A nanobody against an SCP domain protein from Tannerella

The target was an SCP domain-containing protein from the bacterium Tannerella. The site comprised the edge of a β-strand together with neighbouring loops and helices.

Target sequence: MKKIIILLCGWIMLLSGCAKENLVDDGGDLPSVSLTEYEKEVVALVNKERLAAGLNALQIDPSLMASCDVRAKEIVSKFSHTRPDGSSCFTVITTKFASAGENIAKGYASPKNVMKGWMNSQGHKENIMNGEFTHIGVGCHRDNGTFYWAQLFIEK

Starting nanobody (VHH): QVQLQESGGGLVQAGGSLRLSCAVSGSTFRIYAMGWYRQAPGKQREFVASIYNNGNTAYRDSVKGRFTISRDNAKNTVYLQMNSLKPEDTAVYYCNAIRRGFNGDNSAKSYWGQGTQVTVSS

Residues are numbered sequentially along each chain, with no antibody numbering scheme. All structures, and all verdicts on whether binding rose, fell or held steady, came from computation and were not measured.

In the starting model, the nanobody's CDR3 ran alongside the target strand, with Asn106, Ala108 and Ser110 pairing backbone to backbone with target Glu102, Ala100 and Ala98. CDR2 and the framework met the stretch from target Ser87 to Phe97. Each mutant was made from, and compared with, the best design so far, called the working design.

1. Y52L, N106A and S110M were predicted to bind far worse. No reliable pose emerged, so only the old contacts could be read. In CDR2, Tyr52 had hydrogen-bonded to the backbone of target Ser88, which a leucine side chain cannot do. In CDR3, Asn106 had rested against target His81, and Ser110 had hydrogen-bonded to the backbone of target Phe97. All three mutations removed polar groups, and their effects could not be separated.

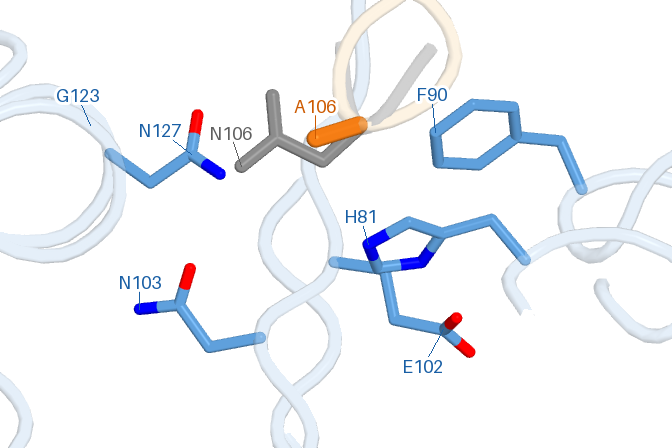
N106A beside target His81, Glu102 and Asn127, with the old side chain gray, the new one orange and target residues blue. Each close-up shows one of several predicted models, with close polar atoms joined by dashes; the discussion ignores those that don't recur across predictions.

2. With Y52R and I98L, predicted affinity rose. Arg52, a long, flexible hydrogen-bond donor, bonded to the backbone of target Gly86 instead of Ser88, and nearby Ala58 gained contact with target Asp85. In CDR3, Leu98 lay against target Phe90 and Phe97 just as isoleucine had. The visible changes pointed to CDR2, though neither mutation was tested alone. Both entered the working design.

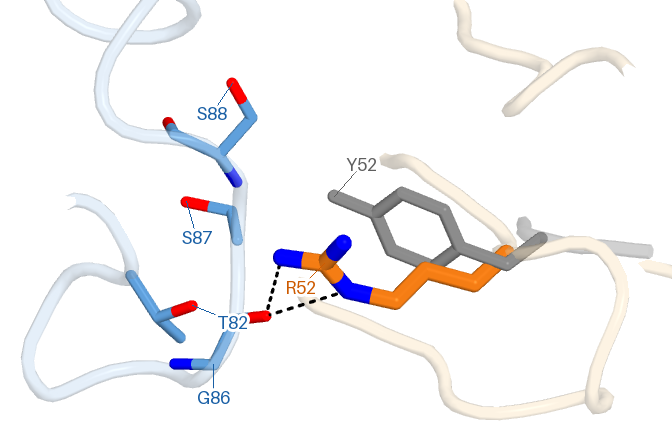
Y52R with target Thr82, Gly86, Ser87 and Ser88.

3. S50D and Y59F, both in CDR2, were predicted to be harmless but no help. Ser50 had only grazed target Ser87, and aspartate grazed Ser87 and Thr91. Residue 59 brushed target Asp85 with or without its hydroxyl. Such marginal contacts probably contributed little. Elsewhere, Phe47 lost contact with target Ser87, and Asn103 lost a hydrogen bond to target Glu126, without evident cost. The working design was unchanged.

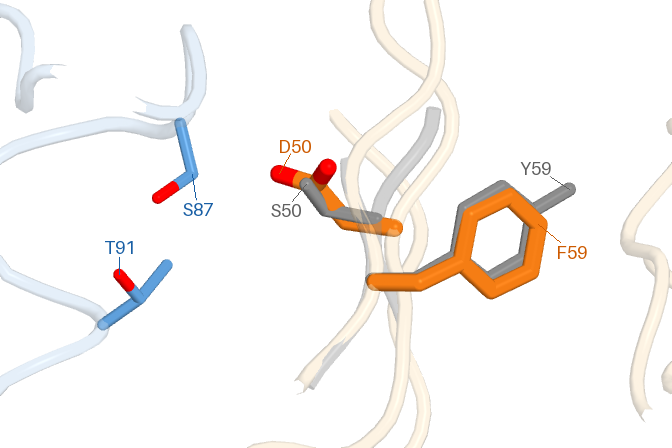
S50D and Y59F with target Ser87 and Thr91.

4. N103G and N106D, in CDR3, were computed to be strongly unfavorable, and the mutant had no dependable pose. Glycine removed the side chain that had bonded to target Glu126. Asn106 had held one end of the strand pairing, with backbone bonds to target Glu102 and Asn127. An aspartate there might have been repelled by Glu102, although the glycine could also have loosened the loop. Neither was kept.

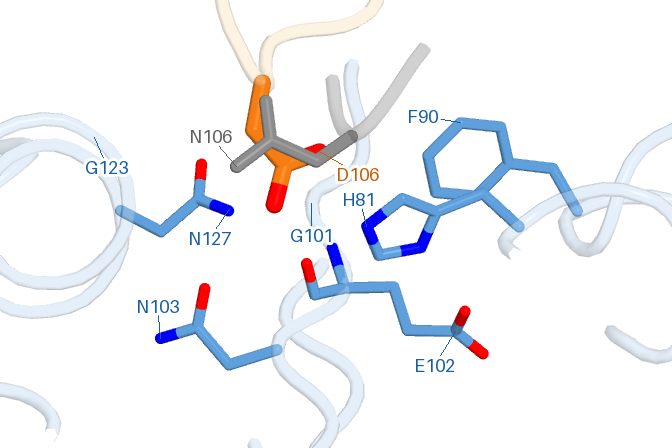
N106D, superposed on the working design's pose, with target His81, Glu102, Gly123 and Asn127.

5. N106R, S107V and S110G, all in CDR3, were expected to reduce affinity. Arg106 preserved the backbone bonds and the contact with target His81, and also reached Gly123. Val107 touched the target as lightly as serine had. Gly110 still paired with target Ala98 but lost the hydrogen bond to Phe97 and the packing against both residues, while framework Arg45 lost its backbone bond to target Thr94. Thinner packing and glycine's flexibility plausibly contributed. The mutant was set aside.

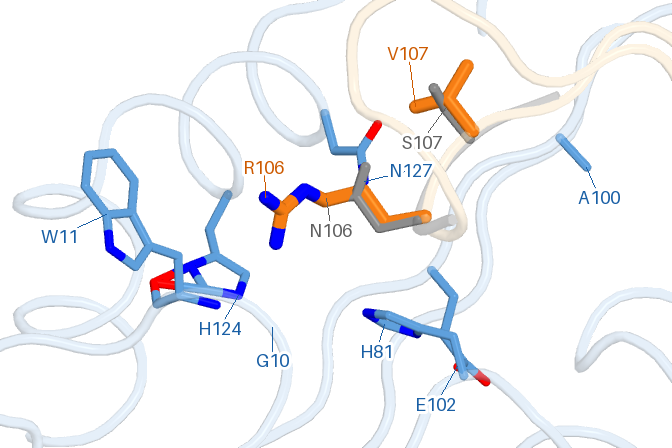
N106R and S107V with target His81, Ala100, Glu102, His124 and Asn127.

6. Predicted affinity fell sharply with F102S and K109F in CDR3. The nanobody adopted a different pose, with Phe109 against target Ser99, Ala100 and Phe133, and Ser102 grazing target Gln122. Phe102 had made no stable contact, whereas Lys109 had formed a salt bridge with target Glu132. Losing that charge pair was the likelier cause, and the new packing evidently did not compensate. The working design stood.

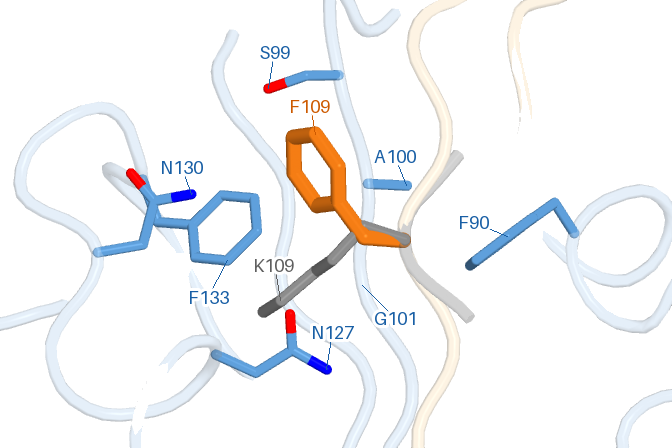
K109F, with the earlier binder superposed on the new pose, near target Ser99, Ala100 and Phe133.

7. Y59L, F102M and N103H left predicted affinity about the same. Leu59 gave up the faint CDR2 contact with target Asp85. In CDR3, Met102 stayed clear of the target, and His103 merely brushed Glu126 where asparagine had hydrogen-bonded. Meanwhile Arg52 gained a bond to target Thr82. The mutated positions appeared peripheral, and none of the mutations was retained.

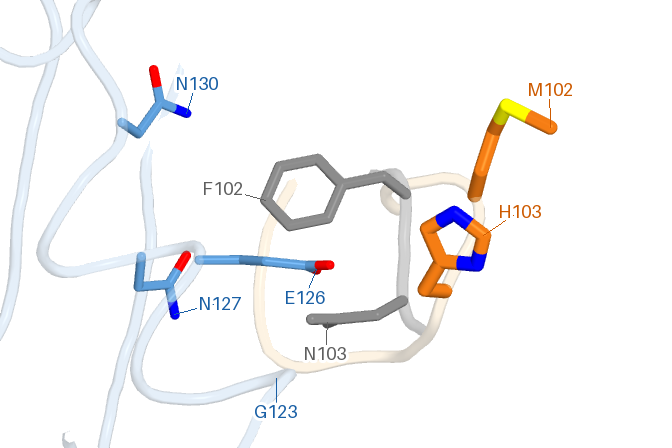
N103H and F102M with target Gly123, Glu126, Asn127 and Asn130.

8. R52Q, F102L and S110F were predicted to be very harmful. The shorter, neutral Gln52 lost the hydrogen bond to target Gly86, and Leu102 made no lasting contact. Phe110 kept the backbone pairing and lay against target Phe90 and Phe97, but could not make serine's hydrogen bond. Leu98 lost contact with target Phe97, Arg45 with Thr94 and Ala58 with Asp85. The new ring may have crowded its neighbours while the CDR2 contact weakened. The mutant was dropped.

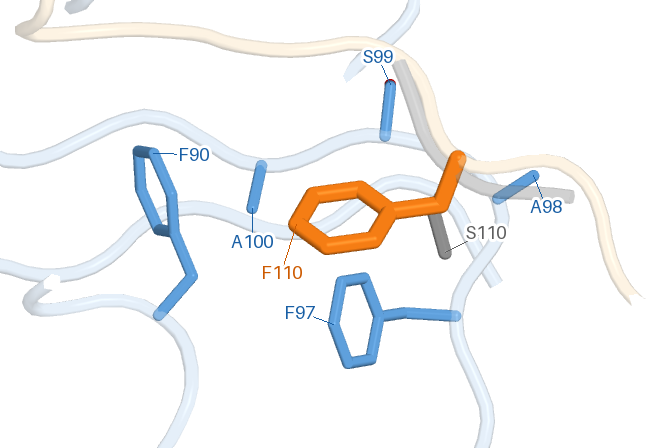
S110F with target Phe90, Phe97, Ala98, Ser99 and Ala100.

9. L98A, D105E and K109N, all in CDR3, were expected to reduce affinity greatly. No trustworthy pose was found. Alanine removed most of the side chain that had covered target Phe90 and Phe97, and neutral asparagine could not form the salt bridge with Glu132. Asp105 had only skimmed target His81, Cys89 and Phe90, so the effect of lengthening it was unclear. The working design remained.

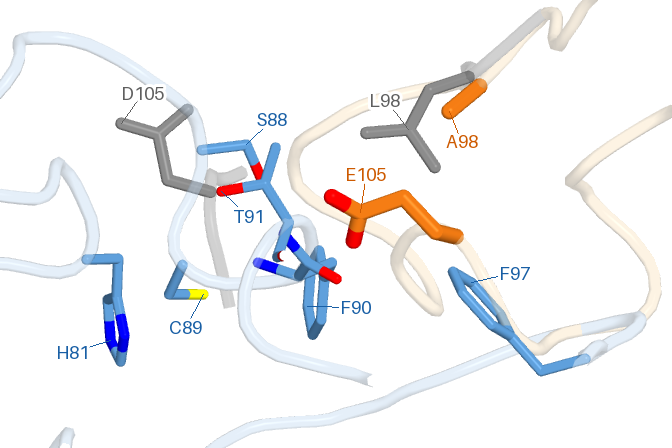
D105E and L98A, superposed on the working design's pose, with target His81, Cys89, Phe90 and Phe97.

10. R52S, A108W and S110Y were predicted to bind much worse, with no convincing pose. Ser52 was probably too short to reach target Gly86. Ala108 and Ser110, two apart on the paired strand, had faced target Phe90 and Phe97 at close range. Large rings there could well have obstructed the backbone pairing. Nothing was carried forward.

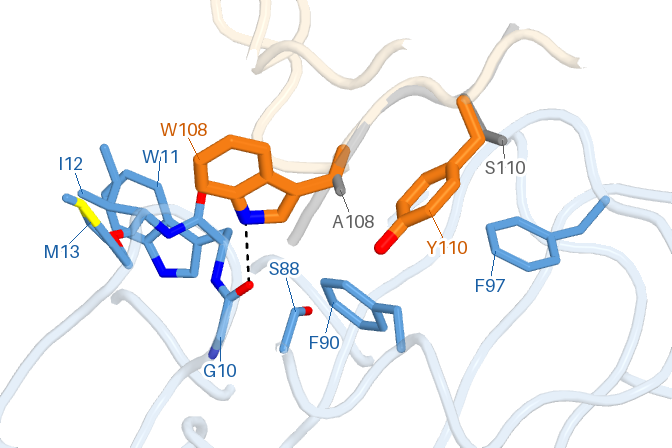
A108W and S110Y with target Ser88, Phe90 and Phe97.

11. F102Q and N103K, in CDR3, were computed to be roughly neutral. Gln102 remained out of contact. Lys103 turned the hydrogen bond with target Glu126 into a salt bridge, while Ala58 lost contact with target Asp85. A charge pair at the rim, presumably exposed to water, may have been worth little. The working design was kept.

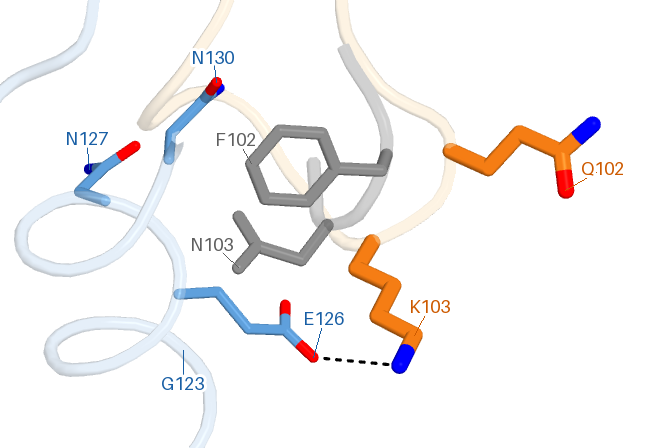
N103K and F102Q with target Gly123, Glu126, Asn127 and Asn130.

12. Predicted affinity fell steeply with F102I, D105I and S110R, all in CDR3, and no pose could be trusted. Phe102 had not engaged the target and Asp105 had done so only slightly, though either might have shaped the loop. Arg110 put a long, charged side chain where serine had fitted against target Phe97 and Ala98, again suggesting limited room. These mutations were discarded.

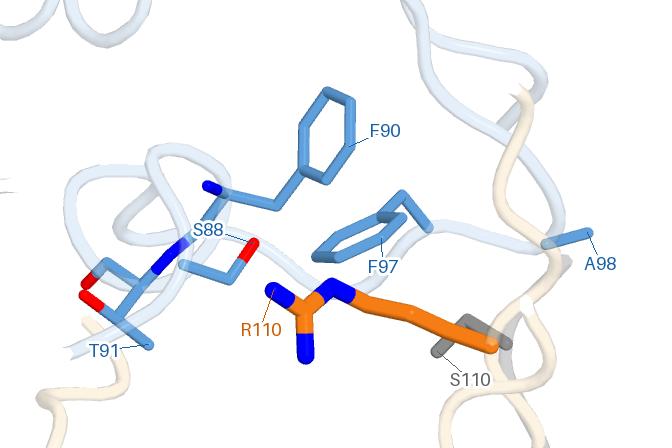
S110R, superposed on the working design's pose, with target Phe90, Thr91, Phe97 and Ala98.

13. F29S, N103D and S110A were expected to enhance affinity. Residue 29, in CDR1, made no stable contact before or after. Asp103 traded its hydrogen bond for a like charge beside target Glu126, which did not explain the gain. Ala110 lost serine's hydrogen bond but kept the pairing with target Ala98 and the packing on Phe97, so a methyl group apparently sufficed. Elsewhere, Tyr32 gained packing and a hydrogen bond with target Ser88, Arg52 bonded to Thr82, and Phe47 left Ser87. No single mutation could be credited, and all three joined the working design.

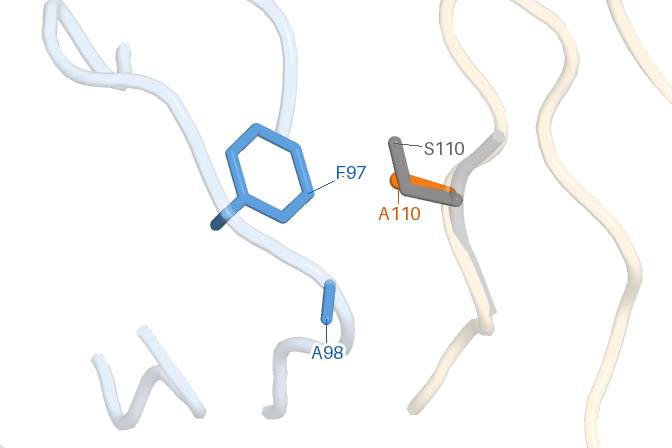
S110A with target Phe97 and Ala98.

14. Y32K and S107G were computed to be highly unfavorable, and gave no reliable pose. Lysine replaced the CDR1 ring and hydroxyl that had just engaged target Ser88. Ser107 had only light contacts around target Ala100 and Gly101, but glycine may have made the paired CDR3 strand too flexible. Neither mutation was adopted.

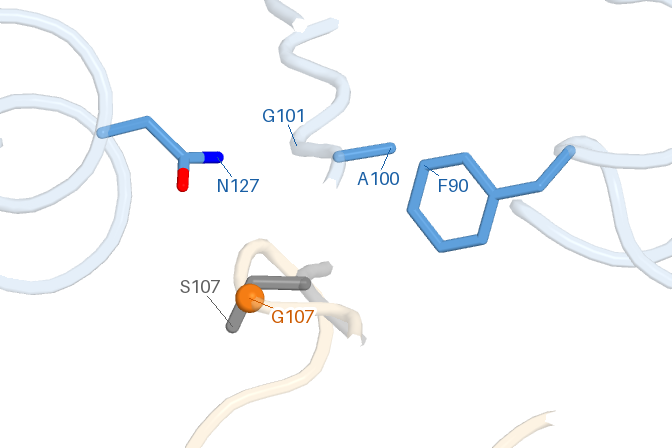
S107G, superposed on the working design's pose, with target Phe90, Ala100, Gly101 and Asn127.

15. A58I and K109M were predicted to bind far worse, again without a credible pose. In CDR2, Ala58 had sat against target Asp85 and Ser87, where branched isoleucine may not have fitted. In CDR3, methionine approximated lysine's length but lacked the charge for target Glu132. The working design was unchanged.

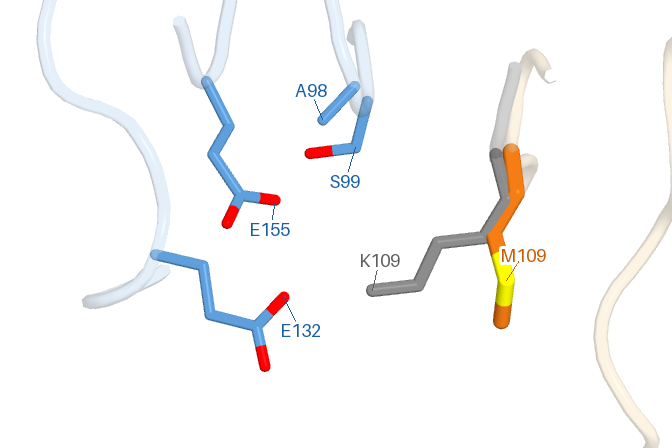
K109M, superposed on the working design's pose, with target Ala98, Ser99, Glu132 and Glu155.

The best design overall was mutant 13, carrying F29S, Y52R, I98L, N103D and S110A. It was predicted to bind far better than the starting nanobody, and its interface was modelled with confidence.

Final sequence: QVQLQESGGGLVQAGGSLRLSCAVSGSTSRIYAMGWYRQAPGKQREFVASIRNNGNTAYRDSVKGRFTISRDNAKNTVYLQMNSLKPEDTAVYYCNALRRGFDGDNSAKAYWGQGTQVTVSS

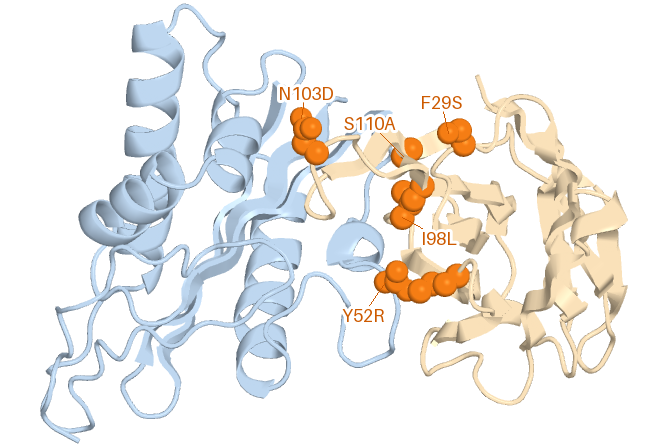
The final complex, with the target pale blue, the nanobody pale orange and side chains that differ from the start as orange spheres.

The predictions favored a CDR3 that paired through its backbone with target Ala98, Ala100 and Glu102. Along that strand they favored Asn106 against target His81, a small Ala108 against Phe90, a positive Lys109 for Glu132, and alanine or serine at 110 against Phe97. Leucine or isoleucine at 98 added hydrophobic cover for target Phe97.

Beyond CDR3, the favored arrangement had Arg52 donating hydrogen bonds to target Thr82 and Gly86, Tyr32 on Ser88, and a small Ala58 against Asp85 and Ser87. Framework Gln44, Arg45, Phe47 and Trp112 contacted target Thr91, Thr94, Lys96 and Phe97, but were never varied. Nanobody positions 50, 59, 102 and 103 accepted some substitutions, and complementing target Glu126 brought no predicted gain.

The predictions argued against bulk at 58, 108 or 110, glycine in the paired strand, replacing Asn106 or Asp105, and losing the charge at 109. Because every mutant combined mutations, these preferences remain inferences from recurring patterns and modelled contacts.